Side-chain swaps in a nanobody directed at an OmpH family protein

The target was an OmpH family outer membrane protein from Alphaproteobacteria: MMHPCLRALAAAVLVAHAVAAHAQEDEASPPPTIAVPEDFAIGLIDINRIFRLSTALNGVREEVNAREQLYREEITAAEERLRQQQEELSQKRGVLSPQEYAVEEASFRSEVEGLQKRVNERSQELQEIMAQSQQQVQEETVRIVAEIALERNFALVFDASQLVIAAEQINISDEVVERLNERVPHLEIPEAGSTQEVEGEDG

The starting nanobody, numbered sequentially rather than by an antibody scheme, was: QVQLVESGGGLVQPGGRLRLSCAASGFIFNMYNMQWYRQSPGTERELVAAISPDADKIDYGDSVKGRFTISRDNAKTTVYLEMNSLKPEDTATYYCSAKRPFFEYWGRGTQVTVSS

Backbone model:
Amino acid sequence: MMHPCLRALAAAVLVAHAVAAHAQEDEASPPPTIAVPEDFAIGLIDINRIFRLSTALNGVREEVNAREQLYREEITAAEERLRQQQEELSQKRGVLSPQEYAVEEASFRSEVEGLQKRVNERSQELQEIMAQSQQQVQEETVRIVAEIALERNFALVFDASQLVIAAEQINISDEVVERLNERVPHLEIPEAGSTQEVEGEDG
Amino acid sequence: QVQLVESGGGLVQPGGRLRLSCAASGFIFNMYNMQWYRQSPGTERELVAAISPDADKIDYGDSVKGRFTISRDNAKTTVYLEMNSLKPEDTATYYCSAKRPFFEYWGRGTQVTVSS
């Protein structure tokens, strides 16, 4: 969950952009060009495109998908065994005493609870890996955007998803992707079964 | 083998009611969250209602809150959707879904049409 500081900047700029001038345009003209004064420039990024093209995030997605498949196989086998136990227990209802049946039913419930806990732990592990990897890539993306903004004297950089219209010439997403993939071509993920938090202080 | 079979769809007038059922087999029903989704032509599939295994957490889409009620019967391995005060915008194919981490199953859907 990202911090709201980017939200405050976007709101101020969008409100000032009035498009009422389009009411008088003729049908034959080329698309309007929005002029930006030379000493006050604005940049544009497409954060979703940057994350989609990150080689580090794509590598993490591939590793997470592979681990997810192994966990699915583990869990499928465990659930099938529990289904067989459930069927066996059901067949014993008329044969076991009420007390004997209650003991076996409690044992079955305990095993179901154990499987549920294991499934949740595996799921949390993968979610934490993805969230931490995305955070690392986002932090580097912000650093690269700041560098480009200094190089090109941008006063502001917006995410494309917050705008109605913008000129493609101010879009620096492809350059951000190039630098990002050069600096962070790959991210390491924790080994399977490391369900403790990742100590992220060694960045 | 996993099966989710929806039933109870049909044609109904605005303001009417319908009850959808989804019969499940092939998995331990008590371990799964159950959901209803719907999709109209030209739109994305949207969540209608969700219910946890113990029925202690229930969630509704904003457009159906107060009009629809989800419930489940774990002994019959069936989930239900009571739809009241139906509107033309409720017209869609309704899908039953069973989900937990790592697993997601879908039914074939049942058509609900709300029309004068």

All structures and binding outcomes here were predicted by computation, and none was measured.

Trial 1. When P101R and F102M were introduced into the starting nanobody's CDR3 loop, predicted binding became far looser. P101 had rested on target V119 and S123, while F102 lay against a broad helical patch including Y71, I75 and L126. The variant could not be placed reliably, perhaps because flexible chains had replaced both rings. The start remained the working design.

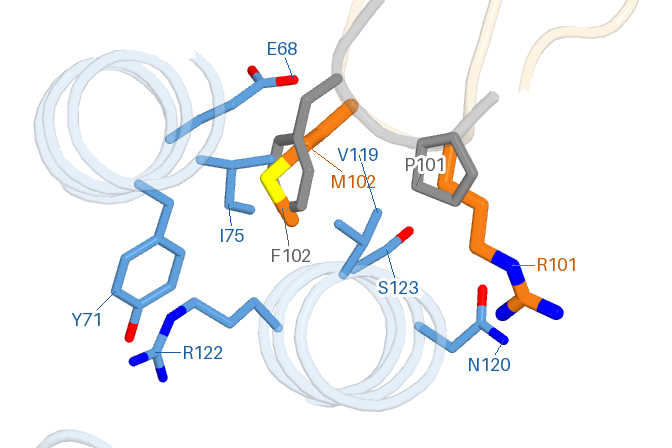
F102M and P101R near target Y71, I75, V119 and S123, with old side chains gray, new ones orange and target residues blue. The close-ups each come from a single predicted structure, whose polar contacts are dashed; a bond that most other predictions lack is treated as absent in the text.

Trial 2. Predicted binding strength for the M31H and R100Y variant was far lower than for the working design. M31, in CDR1, had lain against target V112, L115 and Q116, and R100, in CDR3, had formed a salt bridge with target E79. No dependable pose emerged, and neither swap could be blamed alone.

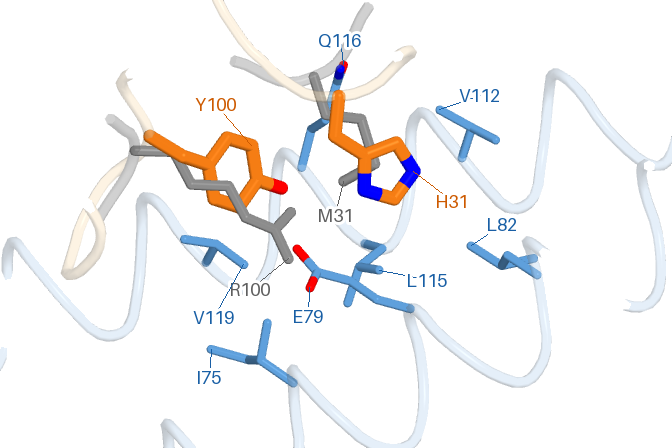
M31H and R100Y near target E79, V112, L115 and Q116.

Trial 3. With F27Y and F102E in place, the binder was predicted to fall far short of the working design, and its position was uncertain. F27 had only grazed target E79 and R83. The likelier cause was F102E, which would bring a carboxylate, costly to strip of water, into a partly hydrophobic patch.

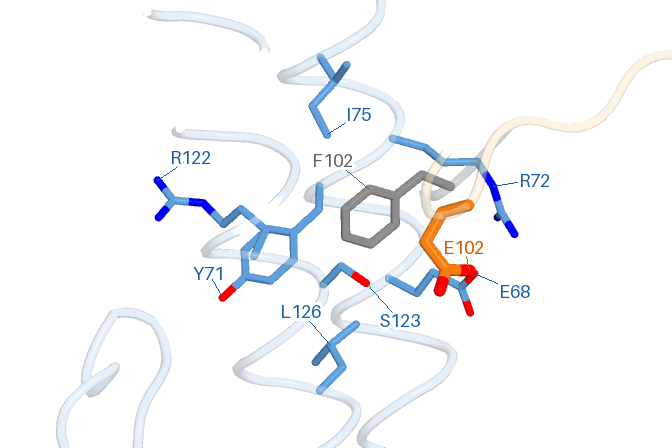
F102E near target Y71, R72, I75 and L126, with the variant laid onto the earlier design's pose.

Trial 4. As far as predicted binding went, F27L with M31Y was detrimental. Binder position 27 stayed peripheral, while Y31 kept methionine's contacts with target V112 and Q116 but lost L115. The backbone of binder G26 gained a hydrogen bond to target R83, but I28 and Y32 lost theirs to target E79. The bulky tyrosine may have displaced CDR1.

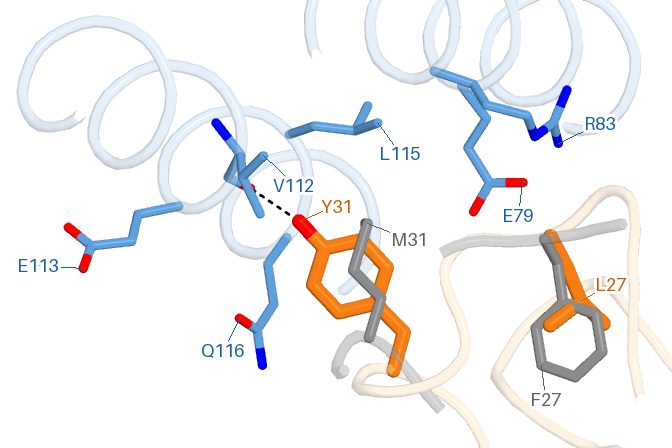
M31Y and F27L near target E79, R83, V112, L115 and Q116.

Trial 5. All told, the G26R and F27G variant was predicted to bind about as well as the working design, and it was not kept. Both positions only skimmed the target around R83, before and after, and binder Y32 gained packing against target E79. The F27 ring apparently contributed little.

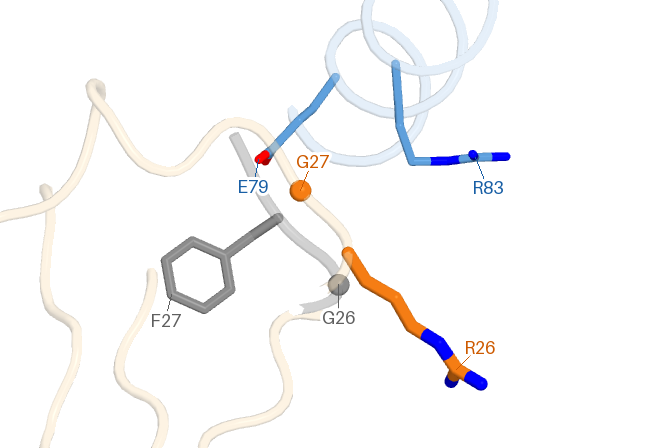
F27G and G26R beside target E79 and R83.

Trial 6. Introducing Y32I and P101L gave far looser predicted binding and no trustworthy pose. Isoleucine had no hydroxyl to replace the hydrogen bond from Y32 to target E79. Leucine was hydrophobic enough for target V119, but lacked the backbone constraint by which proline may have shaped CDR3.

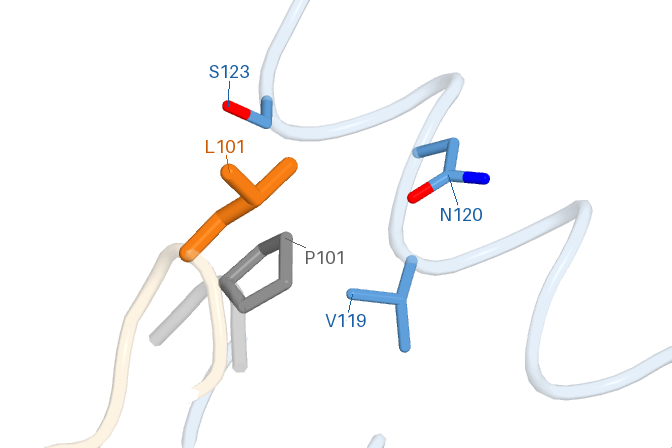
P101L beside target V119, N120 and S123.

Trial 7. Computed binding strength for the I28L and M31A variant was higher, and it became the working design. L28 kept isoleucine's packing against target E79, L82 and R83, though not its backbone hydrogen bond to E79. A31 gave up methionine's packing and merely brushed target Q116. Elsewhere, binder Y32 settled against target E79, and R100 gained a hydrogen bond to target Q116. A smaller residue 31 may have let its neighbours seat better, although neither swap was tested alone.

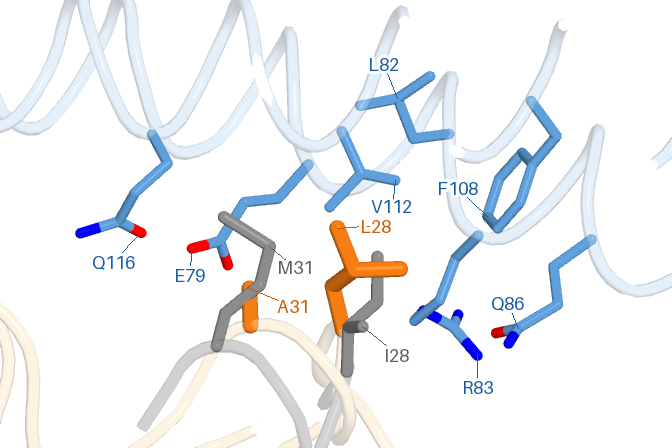
I28L and M31A near target E79, L82, R83, V112 and Q116.

Trial 8. With G26I and A31S in place, the binder was predicted to underperform the working design. It adopted a different pose, in which I26 had no consistent contact and S31 lay lightly against target R72 instead of Q116. The old contacts at both positions had been slight and did not explain the move.

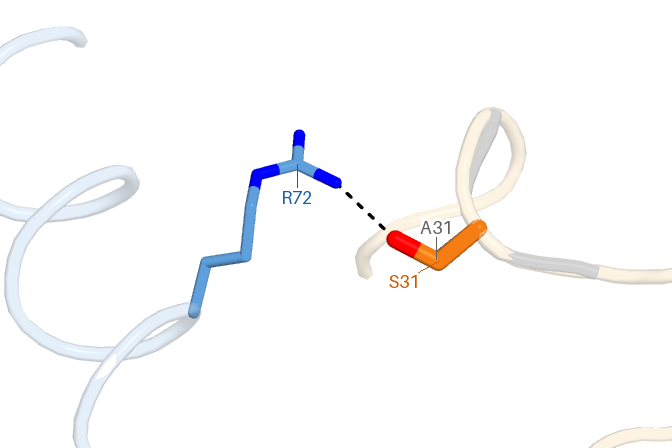
A31S beside target R72, with the old binder laid onto the new pose.

Trial 9. For modelled binding, G26D with F27Y was highly detrimental. D26 remained at the fringe of target R83. Y27 engaged much more than phenylalanine had, lying against target L82, R83, Q86 and F108 and hydrogen bonding to the helix backbone. However, binder L28 lost its packing against target R83, and Y32 lost its hold on target E79. The new contacts seemed to have displaced more valuable ones.

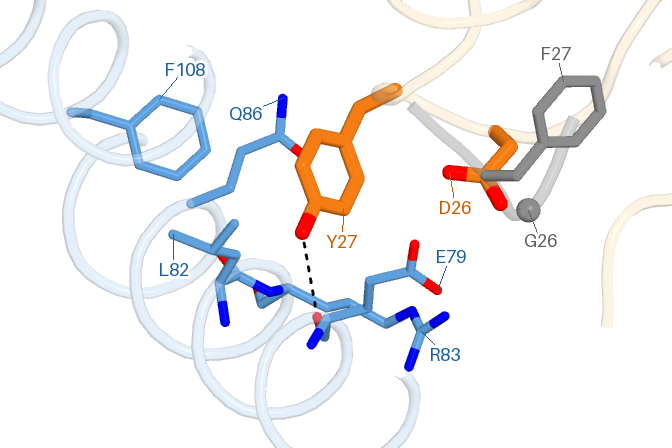
F27Y and G26D near target E79, L82, R83, Q86 and F108, with the old binder laid onto the new pose.

Trial 10. Overall, the Y32R and R100Y variant was predicted to bind far more weakly, with no reliable placement. Both polar partners of target E79 had been replaced. Arginine at 32 could in principle have paired with that glutamate, so complementary charge alone appeared insufficient.

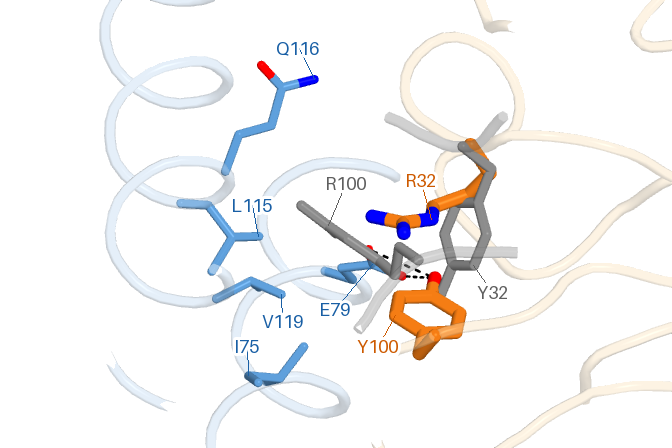
R100Y and Y32R near target I75, E79, Q116 and V119.

Trial 11. When N30I and R100S were introduced, predicted binding tightened, and both were carried into the working design. N30 had only grazed target Q86 and F108, whereas I30 nestled against F108 and V112, plausibly a better match for those nonpolar side chains. S100 made no lasting contact, giving up the salt bridge to target E79 and the hydrogen bond to Q116, against which binder A31 now packed. The salt bridge was therefore dispensable in this setting.

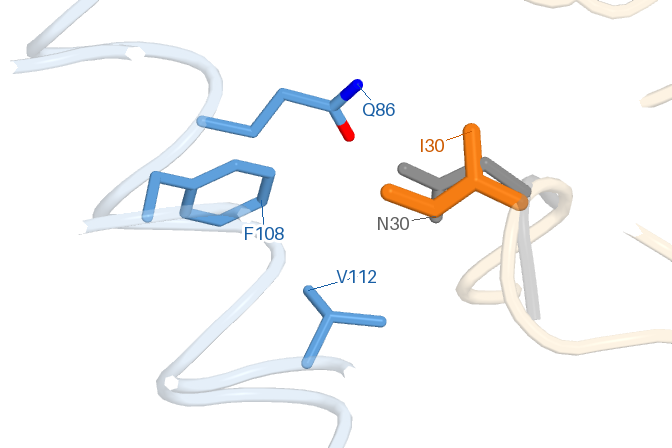
N30I beside target Q86, F108 and V112.

Trial 12. Expected binding strength for the G26S and L28G variant was far lower than for the working design, and no clear pose was found. G26 had been marginal, but L28 had covered target E79, L82 and R83. Glycine removed that side chain and probably also made CDR1 floppier.

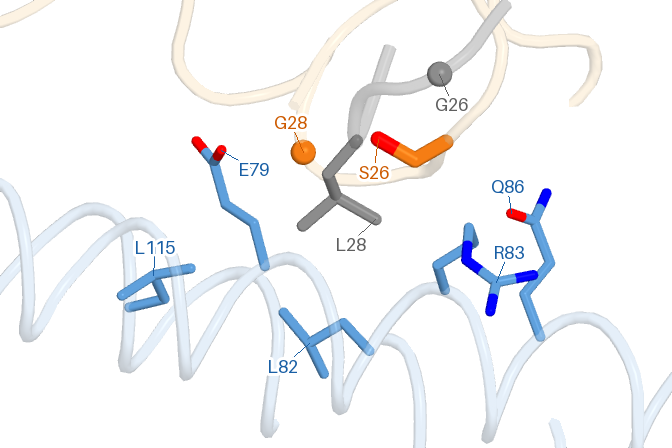
L28G and G26S near target E79, L82 and R83.

Trial 13. With L28K and F103Q in place, the binder was predicted to trail the working design badly, and its pose was unresolved. Lysine would put a positive charge beside target L82 and R83, while glutamine removed the ring that had leaned on target R72 and I75. Either loss of hydrophobic packing could have been responsible.

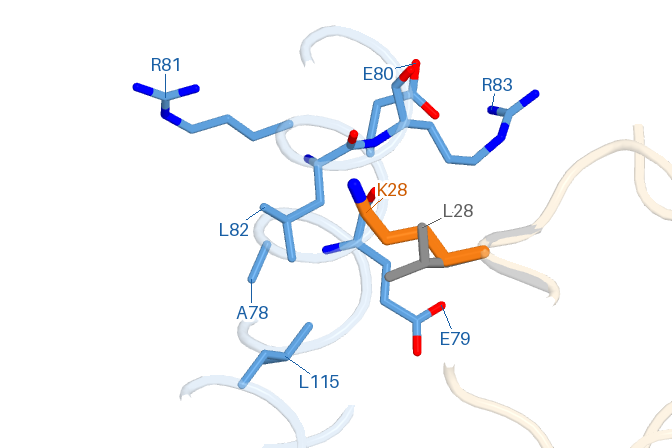
L28K near target E79, L82 and R83, with the variant laid onto the earlier design's pose.

Trial 14. In terms of computed binding, I30V with F102N was very harmful and left no credible pose. Valine only trimmed the side chain facing target F108 and V112. Small, polar asparagine was the more drastic change, and probably could not cover the surface around target Y71, I75 and L126.

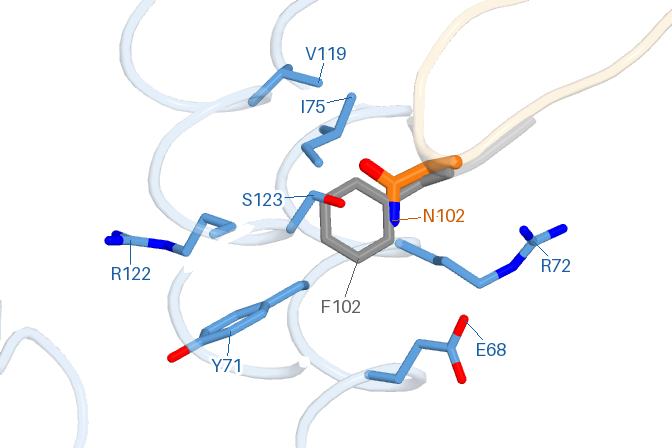
F102N near target Y71, R72, I75, V119 and R122.

Trial 15. All told, the Y32F and F102L variant was predicted to bind more weakly. Without its hydroxyl, residue 32 lost the hydrogen bond to target E79 and scarcely reached it. L102 kept the backbone hydrogen bond to target R72, but its packing shrank to V119 and S123, and binder P101 shifted from target S123 to N120. Hydrophobic character alone seemed not to replace the original pair.

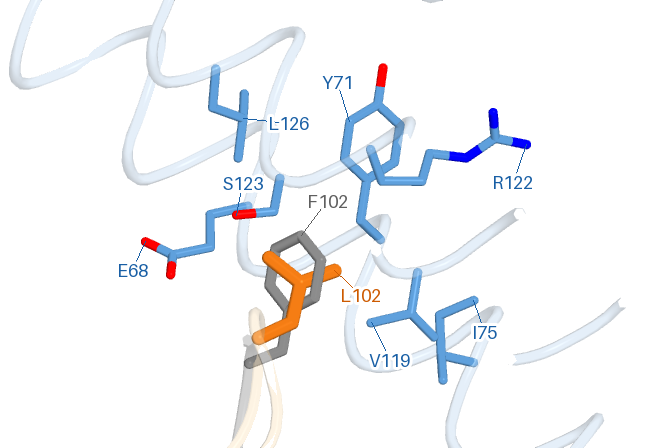
F102L near target Y71, I75, V119, S123 and L126.

Trial 16. Introducing Y32N and P101Q made predicted binding far looser. N32 still hydrogen bonded to target E79 but no longer packed against it, and Q101 kept target S123 while losing V119. Binder A31 and F103 also lost their packing against target Q116 and R72, respectively. Preserving the hydrogen bond apparently could not offset a poorer fit.

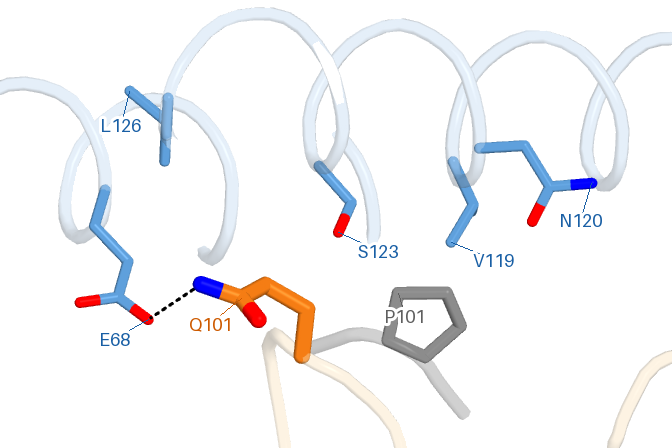
P101Q near target V119, N120 and S123.

Trial 17. Modelled binding strength for the F27Y and I30V variant was about level with the working design, which was retained. V30 still lay against target F108 and V112, and the backbone of binder A31 gained a hydrogen bond to target Q116. Y27 stayed at the edge of target R83, unlike in trial 9. This tolerance pointed further to position 102 as the cause in trials 3 and 14.

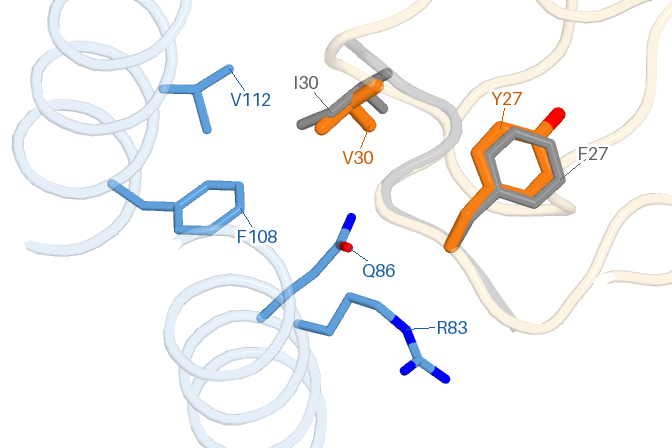
I30V and F27Y near target R83, Q86, F108 and V112.

Trial 18. With L28I and the CDR2 swap P53D in place, the binder was predicted to underperform the working design. D53 hydrogen bonded to target Q116, which proline had only brushed. I28 kept target L82 and R83 but traded E79 for V112, and binder I30 lost its packing against target F108. The rearranged CDR1 contacts may have cost more than the new bond returned.

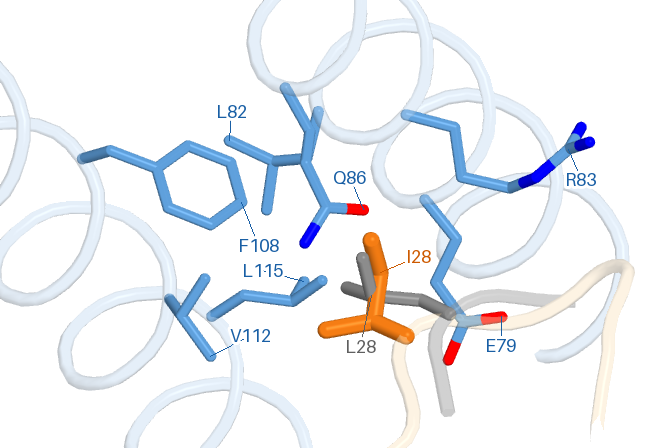
L28I near target E79, L82, R83, F108 and V112.

The best design came from trial 11 and carried I28L, N30I, M31A and R100S. It was predicted to bind far better than the start, with a confidently modelled interface.

Its sequence was: QVQLVESGGGLVQPGGRLRLSCAASGFLFIAYNMQWYRQSPGTERELVAAISPDADKIDYGDSVKGRFTISRDNAKTTVYLEMNSLKPEDTATYYCSAKSPFFEYWGRGTQVTVSS

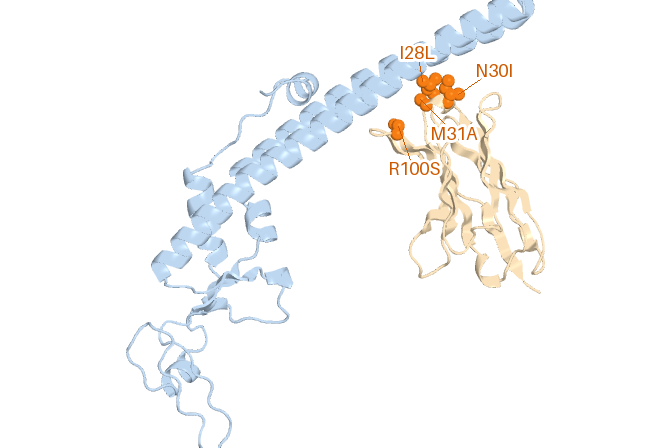
The final complex, with the target pale blue, the binder pale orange and side chains that differ from the start as orange spheres.

The predictions favored hydrophobic packing on the target's helices from both CDR3 and CDR1. In CDR3, this meant proline at 101 against target V119 and S123, phenylalanine at 102 across the patch around Y71, I75 and L126, and phenylalanine at 103 against R72 and I75, though 103 was varied only once. In CDR1, they favored leucine at 28 against target L82, isoleucine or valine at 30 against F108 and V112, a small alanine at 31 beside Q116, and tyrosine at 32 to both hydrogen bond with and lean on E79.

Binder positions 26 and 27 tolerated some swaps, and the salt bridge from 100 was expendable, although both variants with tyrosine there fared badly. Because swaps came in pairs, these individual preferences remained inferences. The predictions disfavored replacing the rings at 32 and 101 to 103, putting glycine or lysine at 28, and gaining peripheral hydrogen bonds at the expense of established packing.